# Mutating a minibinder against tellurite resistance protein TerB

The binder covers a broad, mostly helical surface of tellurite resistance protein TerB from Bacteroidota. This surface joins two hydrophobic patches, one toward each end of the target chain, with loops and charged side chains around them. The binder has 88 residues and three helices. Helix 1 lies on the C-terminal patch, and a long loop leads across to the N-terminal patch, where helices 2 and 3 sit.

Target sequence: MQTTVLDHELKTHFLNLYFLALSDTQIDTQELEMLFKLGQERGIQKEEIEQIILQPDSTKFTIPQDTVTKIEYLYDYVTMILADGKVDEHEHLTLKKFCLKFGFDERNVPAIMQFLIEEAMNGTDKREIIEQVKQTL

Starting binder sequence: NPPPLALLSPPERFARALRDDVRNNGNGGGAAAAYNFNDDIDMDELHEAMKSNYLAREEALDAGDKAKVKAVSEAFLEFIRKKRAEKQ

This is the structural model for those sequences.
Amino acid sequence: MQTTVLDHELKTHFLNLYFLALSDTQIDTQELEMLFKLGQERGIQKEEIEQIILQPDSTKFTIPQDTVTKIEYLYDYVTMILADGKVDEHEHLTLKKFCLKFGFDERNVPAIMQFLIEEAMNGTDKREIIEQVKQTL
Amino acid sequence: NPPPLALLSPPERFARALRDDVRNNGNGGGAAAAYNFNDDIDMDELHEAMKSNYLAREEALDAGDKAKVKAVSEAFLEFIRKKRAEKQ
Repeated sequence: MQTTVLDHELKTHFLNLYFLALSDTQIDTQELEMLFKLGQERGIQKEEIEQIILQPDSTKFTIPQDTVTKIEYLYDYVTMILADGKVDEHEHLTLKKFCLKFGFDERNVPAIMQFLIEEAMNGTDKREIIEQVKQTL
Repeated sequence: NPPPLALLSPPERFARALRDDVRNNGNGGGAAAAYNFNDDIDMDELHEAMKSNYLAREEALDAGDKAKVKAVSEAFLEFIRKKRAEKQ
């Protein structure tokens, strides 16, 4: 069994996902299940995610530098937000903030959000998103 | 030289957004930066609230106490609302 190395970018990513899970006004177990599922897809154990949440002081907040990784992370955020069915105004603003913090030009942010939200609403597999982004670059 | 965004289709705007990001950032050339996904809240306070919420929610879920799960979740949202109001 090979586990993924948890660097500061990935730890930051899971703290962001947990924050999004907590920000839903209809909080139930679905968002935590999604958080752990996203970890499992990367070979990250539930206990490792729990340590990130329980020991956040050990995490140096780090934005992804690679454009493909930025889109992959943002797609995870959109997927988490859509777990309860809709993107409301607060979630839309939060996604905008993530795009800006990741360093995208403000003029380009609407196009990024439109693409990711539409693809997530259509159920597009994350691997297909990543491949399309790589082909565009 | 490149056409204005208003002349581009949605897929073309997305592709340009990606290429602009590569050009502007040197594709991974930036230094690691402190990142706070909620600039309105002190990070130590936010992390402590998130940690406390996780522990209390896990305890309530384990006990099958649905009312407590709801109360724990509402307390975190009230913390967020209070901190954002302090910035106003």

All structures and outcomes here are computed predictions, and none comes from an experiment. Each mutant is compared with the template, the best design up to that point. Mutations are always in the binder.

## P3L/S73A

P3L/S73A outperforms the starting design in silico. Position 3 has no lasting contact as either proline or leucine, and in helix 3 the alanine gives up the serine's contact with target I27. Elsewhere, binder D44 gains a hydrogen bond to target S58, and binder L61 leaves target T29. These changes do not clearly explain the gain. The mutant becomes the template.

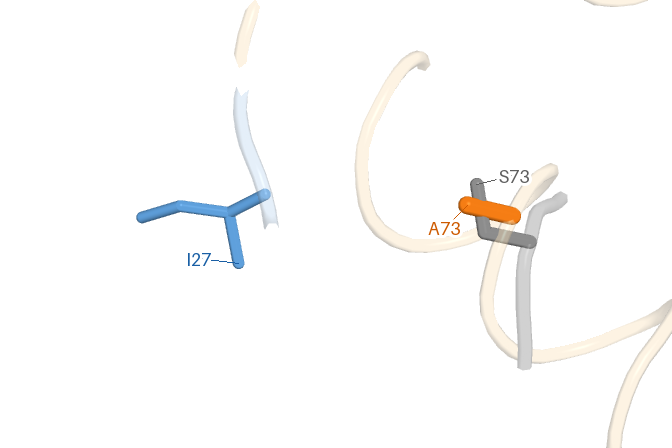
S73A beside target I27, with the old side chain in gray, the new one in orange and the target in blue. Here and below, any dashes link polar atoms that lie close in one sampled model; the discussion ignores those that don't recur across predictions.

## K51E/R57V

Predicted binding is reduced for K51E/R57V. E51 rests on target L54 as the lysine did, but V57 loses the arginine's contacts with target T29 and L32 and only grazes Y18 and I27. Binder M50 also loses its backbone hydrogen bond to target Y18 and its contact with L22. Valine may be too short for this part of helix 2, although the charge reversal at 51 could contribute. The template stays.

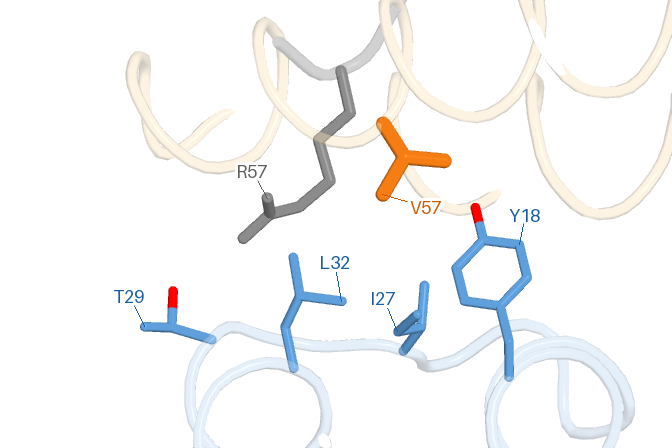
R57V among target Y18, I27, T29 and L32.

## M50Q/F76A

M50Q/F76A underperforms by a wide margin in silico and cannot be placed reliably on the target. In the template, M50 nestles among target L15, Y18, F19 and L22, while binder F76 also covers F19 and L22. Making one polar and truncating the other probably strips this patch of its hydrophobic partners. Neither mutation is kept.

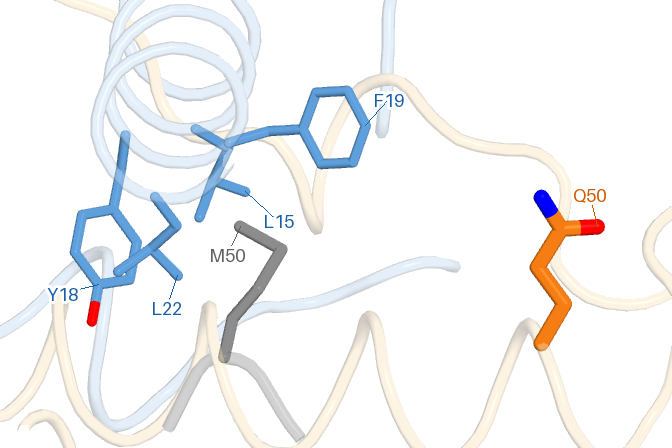
M50Q, overlaid on the template's complex, with target L15, Y18, F19 and L22.

## P11L/V22L/H47Y/M50Y

With P11L/V22L/H47Y/M50Y, predicted binding is greatly reduced, and no dependable complex emerges. Template P11 has no stable contact, V22 meets target T67 and L137, and H47 lies against target P56, S58 and F61. Tyrosines at both 47 and 50 may crowd the contact face of helix 2, but the individual effects cannot be separated. All four are dropped.

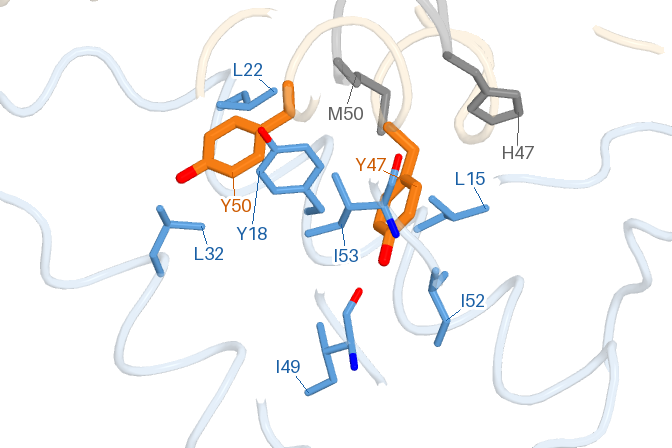
M50Y and H47Y, superposed on the template's complex, near target L15, Y18, L22 and I53.

## F14Y/R84K

F14Y/R84K leaves predicted binding essentially unchanged. Y14 retains contact with target I112 and F115 but loses I71 and V133. K84 only brushes target H90, to which the arginine makes a hydrogen bond. Keeping an aromatic ring at 14 and a positive charge at 84 may be why these losses are tolerated. The template is retained.

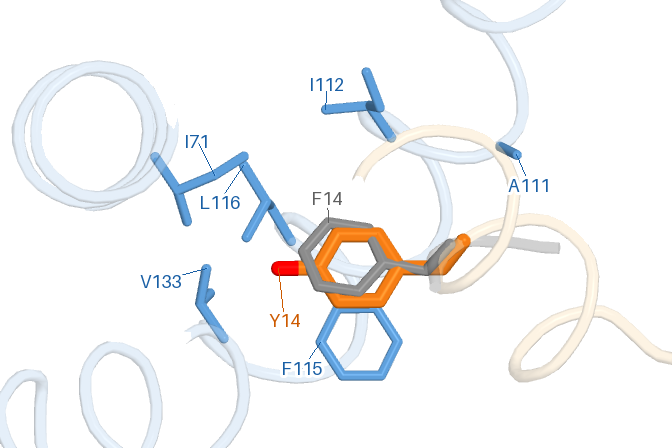
F14Y with target I71, I112, F115 and V133.

## A17Q/N25L/N36Q/R84Q

In silico, A17Q/N25L/N36Q/R84Q underperforms severely, and its position on the target is uncertain. The template's small A17 sits against target N108 and I112, where glutamine may not fit. The mutations also replace N25 and R84, which hydrogen-bond to the target's Q65 backbone and H90, respectively. Either crowding or lost polar contacts could be responsible. The set is discarded.

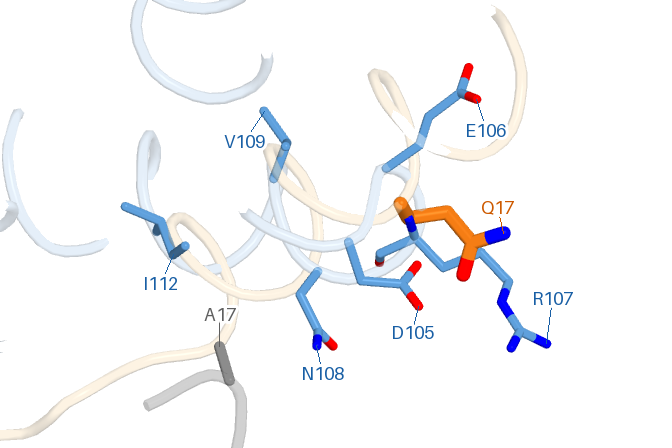
A17Q, overlaid on the template's complex, beside target D105, N108 and I112.

## F14V/D44Y/Y54Q/F76P

Predicted binding is sharply reduced for F14V/D44Y/Y54Q/F76P, and the binder shifts. V14 meets target A111 and F115 but loses I71, I112 and V133. Q54 keeps only target L54, giving up Y18, I53 and the hydrogen bond to E50. Y44 loses the bond to target S58, and P76 retains little contact and may distort helix 3. Removing three interface rings plausibly loosens both patches. The template stands.

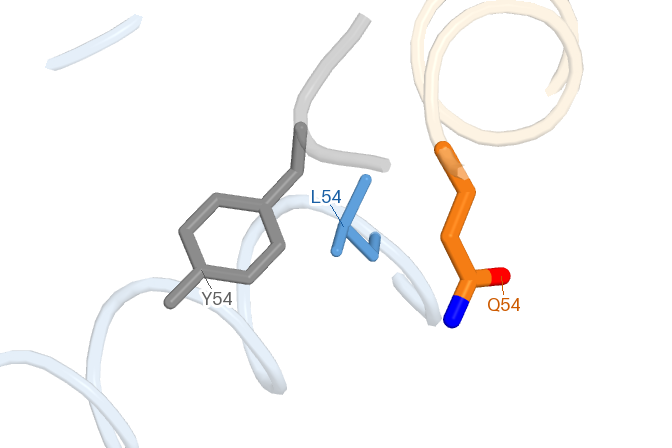
Y54Q beside target L54, with the template binder superposed on the mutant's complex.

## D21W/M50I

D21W/M50I heavily underperforms the template in silico. Binder D21 forms a hydrogen bond to target T67 and a salt bridge to K70. Tryptophan loses both, although it spreads over target G103, F104 and D105 and bonds to the G103 backbone. In the displaced complex, I50 leaves the methionine's hydrophobic cluster and just grazes target I53. The broader contact at 21 evidently does not compensate, and neither mutation is kept.

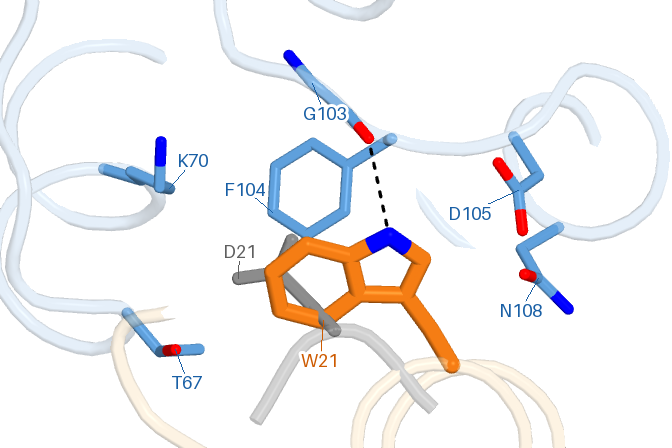
D21W among target T67, K70, G103, F104 and D105.

## M43Q/H47M/N53Y/F76Y

Predicted binding is improved by M43Q/H47M/N53Y/F76Y. Q43 picks up target F61, and M47 trades target S58 for L15 while keeping P56 and F61. Y53 adds target I27 to the existing L22 contact, and Y76 stays on L22 but leaves F19. Fuller hydrophobic coverage by helix 2 is a plausible explanation, though no single mutation can be credited. All four enter the template.

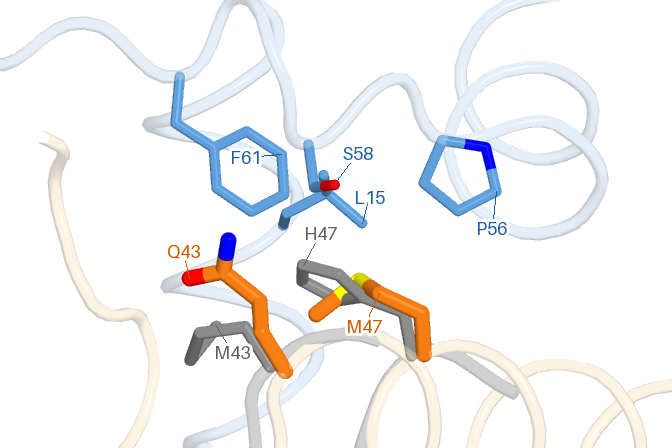
H47M and M43Q with target L15, P56, S58 and F61.

## Y35Q/N36E/Y53I/L55F

Y35Q/N36E/Y53I/L55F underperforms markedly in silico, with no trustworthy placement. In the template's long loop, Y35 touches target T12, F61, I63 and K101 and hydrogen-bonds to N16, while the N36 backbone bonds to target K101. Glutamine probably cannot replace the ring's broad surface. The changes at 53 and 55 may also disturb contacts with target L22, I27 and L54. Nothing carries forward.

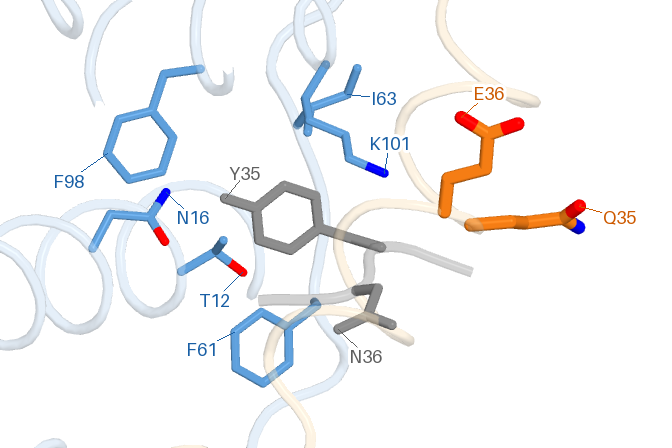
Y35Q and N36E near target T12, N16, F61, I63 and K101.

## F14G/Y35F/Y54F/L55K

For F14G/Y35F/Y54F/L55K, predicted binding is greatly reduced, and the binder moves. Glycine removes the ring that helix 1 sets into the C-terminal patch. Lacking hydroxyls, F35 and F54 lose the hydrogen bonds to target N16 and E50, respectively. F54 still has hydrophobic neighbors, but F35 hardly reaches the target, and K55 leaves target L54. The damage is too widespread to assign to one site. The template stays.

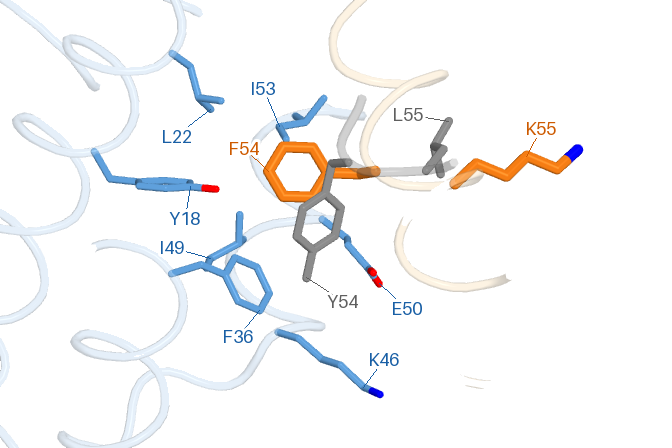
Y54F and L55K with target Y18, L22, F36, E50 and I53.

## D21Q/R57M

D21Q/R57M underperforms by a large margin in silico. M57 preserves the contact with target L32. Neutral Q21 loses the salt bridge to target K70 and the hydrogen bond to T67, bonding instead to N108 and the G103 and D105 backbones as the binder shifts. Together with D21W, this suggests that the carboxylate helps position helix 1, though neither mutant isolates it. Both mutations are dropped.

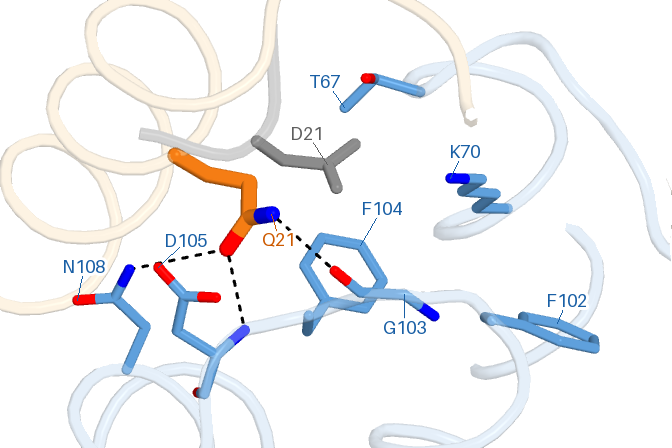
D21Q among target T67, K70, G103, D105 and N108.

## R16Y/N38G

Predicted binding is about unchanged with R16Y/N38G. Y16 makes fuller contact with target N108 than the arginine does, while G38 loses most of the contact with target F19. Binder D39 switches its salt bridge from target K101 to K97. The gains and losses may cancel, or each may matter little. The template is retained.

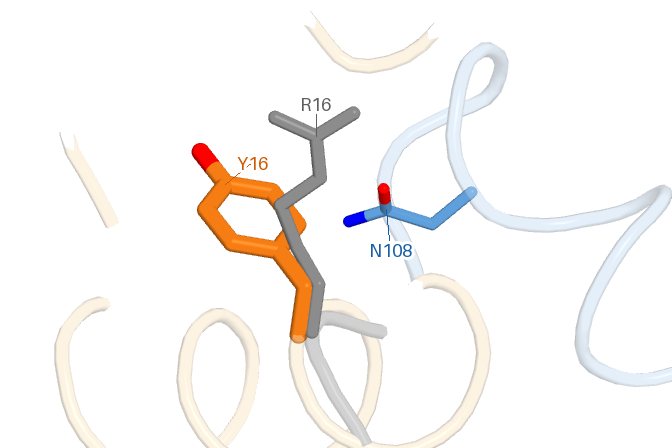
R16Y beside target N108.

## L18Y/K51R/Y76L/L77F

L18Y/K51R/Y76L/L77F underperforms in silico. Y18 adds target F104 and L137 and hydrogen-bonds to T67, but binder D21 loses its own hold on T67, so the larger ring may be displacing a useful neighbor. R51 adds a bond to the target's L54 backbone. In helix 3, L76 keeps target L22, whereas F77 loses I27 and only skims T25. The set is not kept.

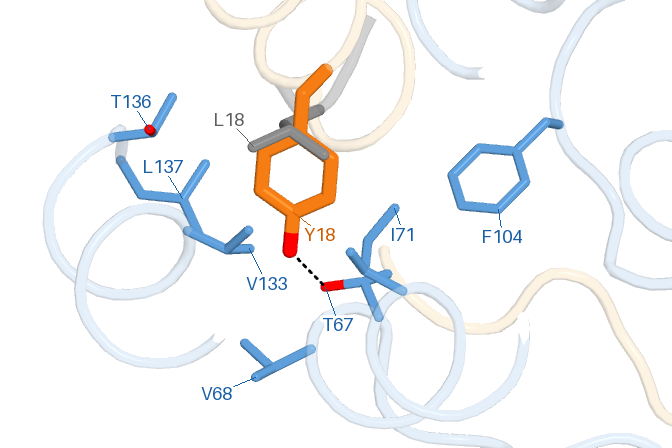
L18Y with target T67, I71, F104, V133, T136 and L137.

## A17F/M50F

Predicted binding is drastically reduced for A17F/M50F, which finds no reliable position on the target. A ring at 17 may not fit where alanine meets target N108 and I112. At 50, phenylalanine is hydrophobic but may lack the flexibility that lets methionine settle among target Y18, F19 and L22. The template stands.

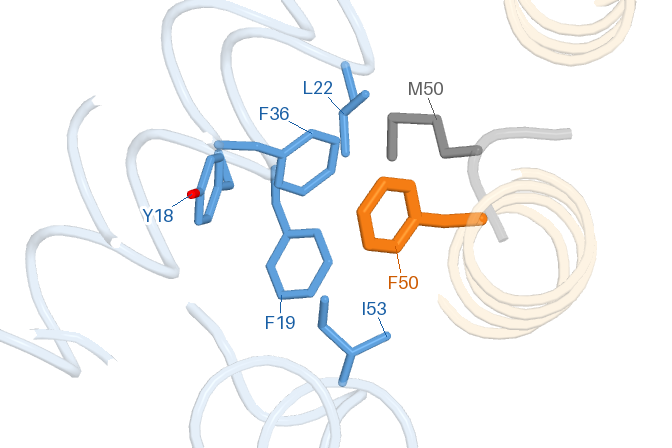
M50F, overlaid on the template's complex, with target Y18, F19, L22, F36 and I53.

## A34P/N38D/L55V/I80K

A34P/N38D/L55V/I80K outperforms the template in silico. Where I80 has no persistent contact, K80 forms a salt bridge with target D24 and a hydrogen bond to the L22 backbone. Binder R84 now pairs with target D24 too. P34 stays off the target, D38 keeps target F19, and V55 largely withdraws from target L54. The new charge pairing on helix 3 is a likely but unisolated contributor, and it comes as the loop's D39 and D40 lose salt bridges to target K101 and K97. This mutant becomes the template.

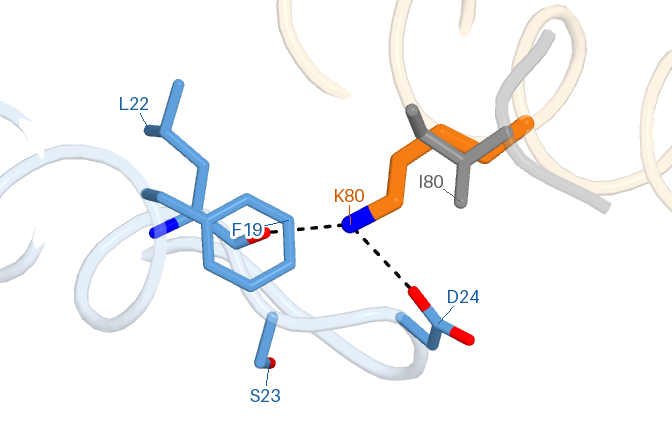
I80K beside target F19, L22, S23 and D24.

## L18G/G28A/Y35W/E58Q

L18G/G28A/Y35W/E58Q leaves predicted binding roughly unchanged. W35 preserves the hydrogen bond to target N16 and contacts with F61, I63 and K101. Q58 removes a negative charge near target E50, and A28 has no stable contact. G18 loses all of the leucine's contacts and the binder shifts, while its N-terminus picks up target F115 and Q132, perhaps in compensation. The template is retained.

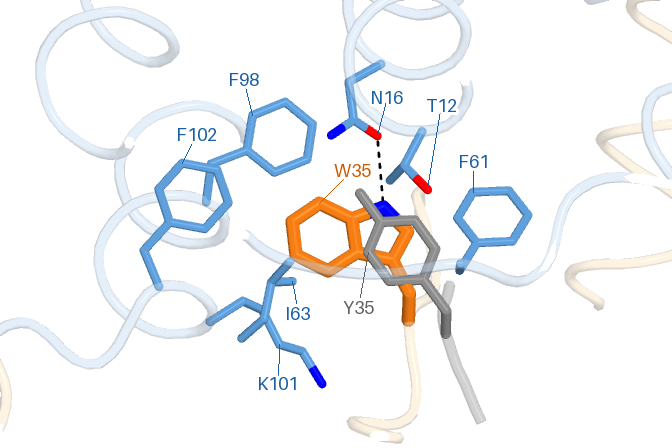
Y35W among target N16, F61, I63, F98 and K101.

## The resulting design

The best design combines P3L/S73A, M43Q/H47M/N53Y/F76Y and A34P/N38D/L55V/I80K. It far outperforms the starting binder in silico, and its interface is predicted with confidence.

Final binder sequence: NPLPLALLSPPERFARALRDDVRNNGNGGGAAAPYNFDDDIDQDELMEAMKSYYVAREEALDAGDKAKVKAVAEAYLEFKRKKRAEKQ

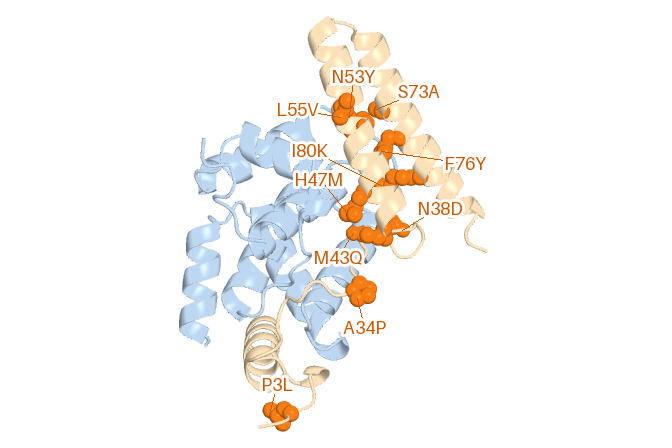
The final complex, with the target in pale blue, the binder in pale orange and side chains that differ from the start as orange spheres.

## What TerB wants from a binder

Because mutations come in groups, these preferences are inferences. On helix 1, the predictions favor an aromatic ring at 14 against target I112 and F115, a small residue at 17, and aspartate at 21 to engage target T67 and K70. Binder L18 is well surrounded, yet can be lost in at least one combination. In the loop, position 35 appears to need a ring that can also hydrogen-bond to target N16, as tyrosine and tryptophan do.

On the N-terminal patch, the predictions favor flexible, hydrophobic M50 against target Y18, F19 and L22, and Y54 with its hydrogen bond to target E50. Binder M47, Y53 and an aromatic residue at 76 extend this cover. At the rim, the best design keeps R57 and offers positive charges at 80 and 84 to target D24.

Large losses in predicted binding accompany polar, branched or aromatic replacements at 50, bulk at 17, loss of the charge at 21, and loss of the ring at 14 or of the hydrogen-bonding rings at 35 and 54. The predictions favor keeping these central residues and adding complementary contacts around them.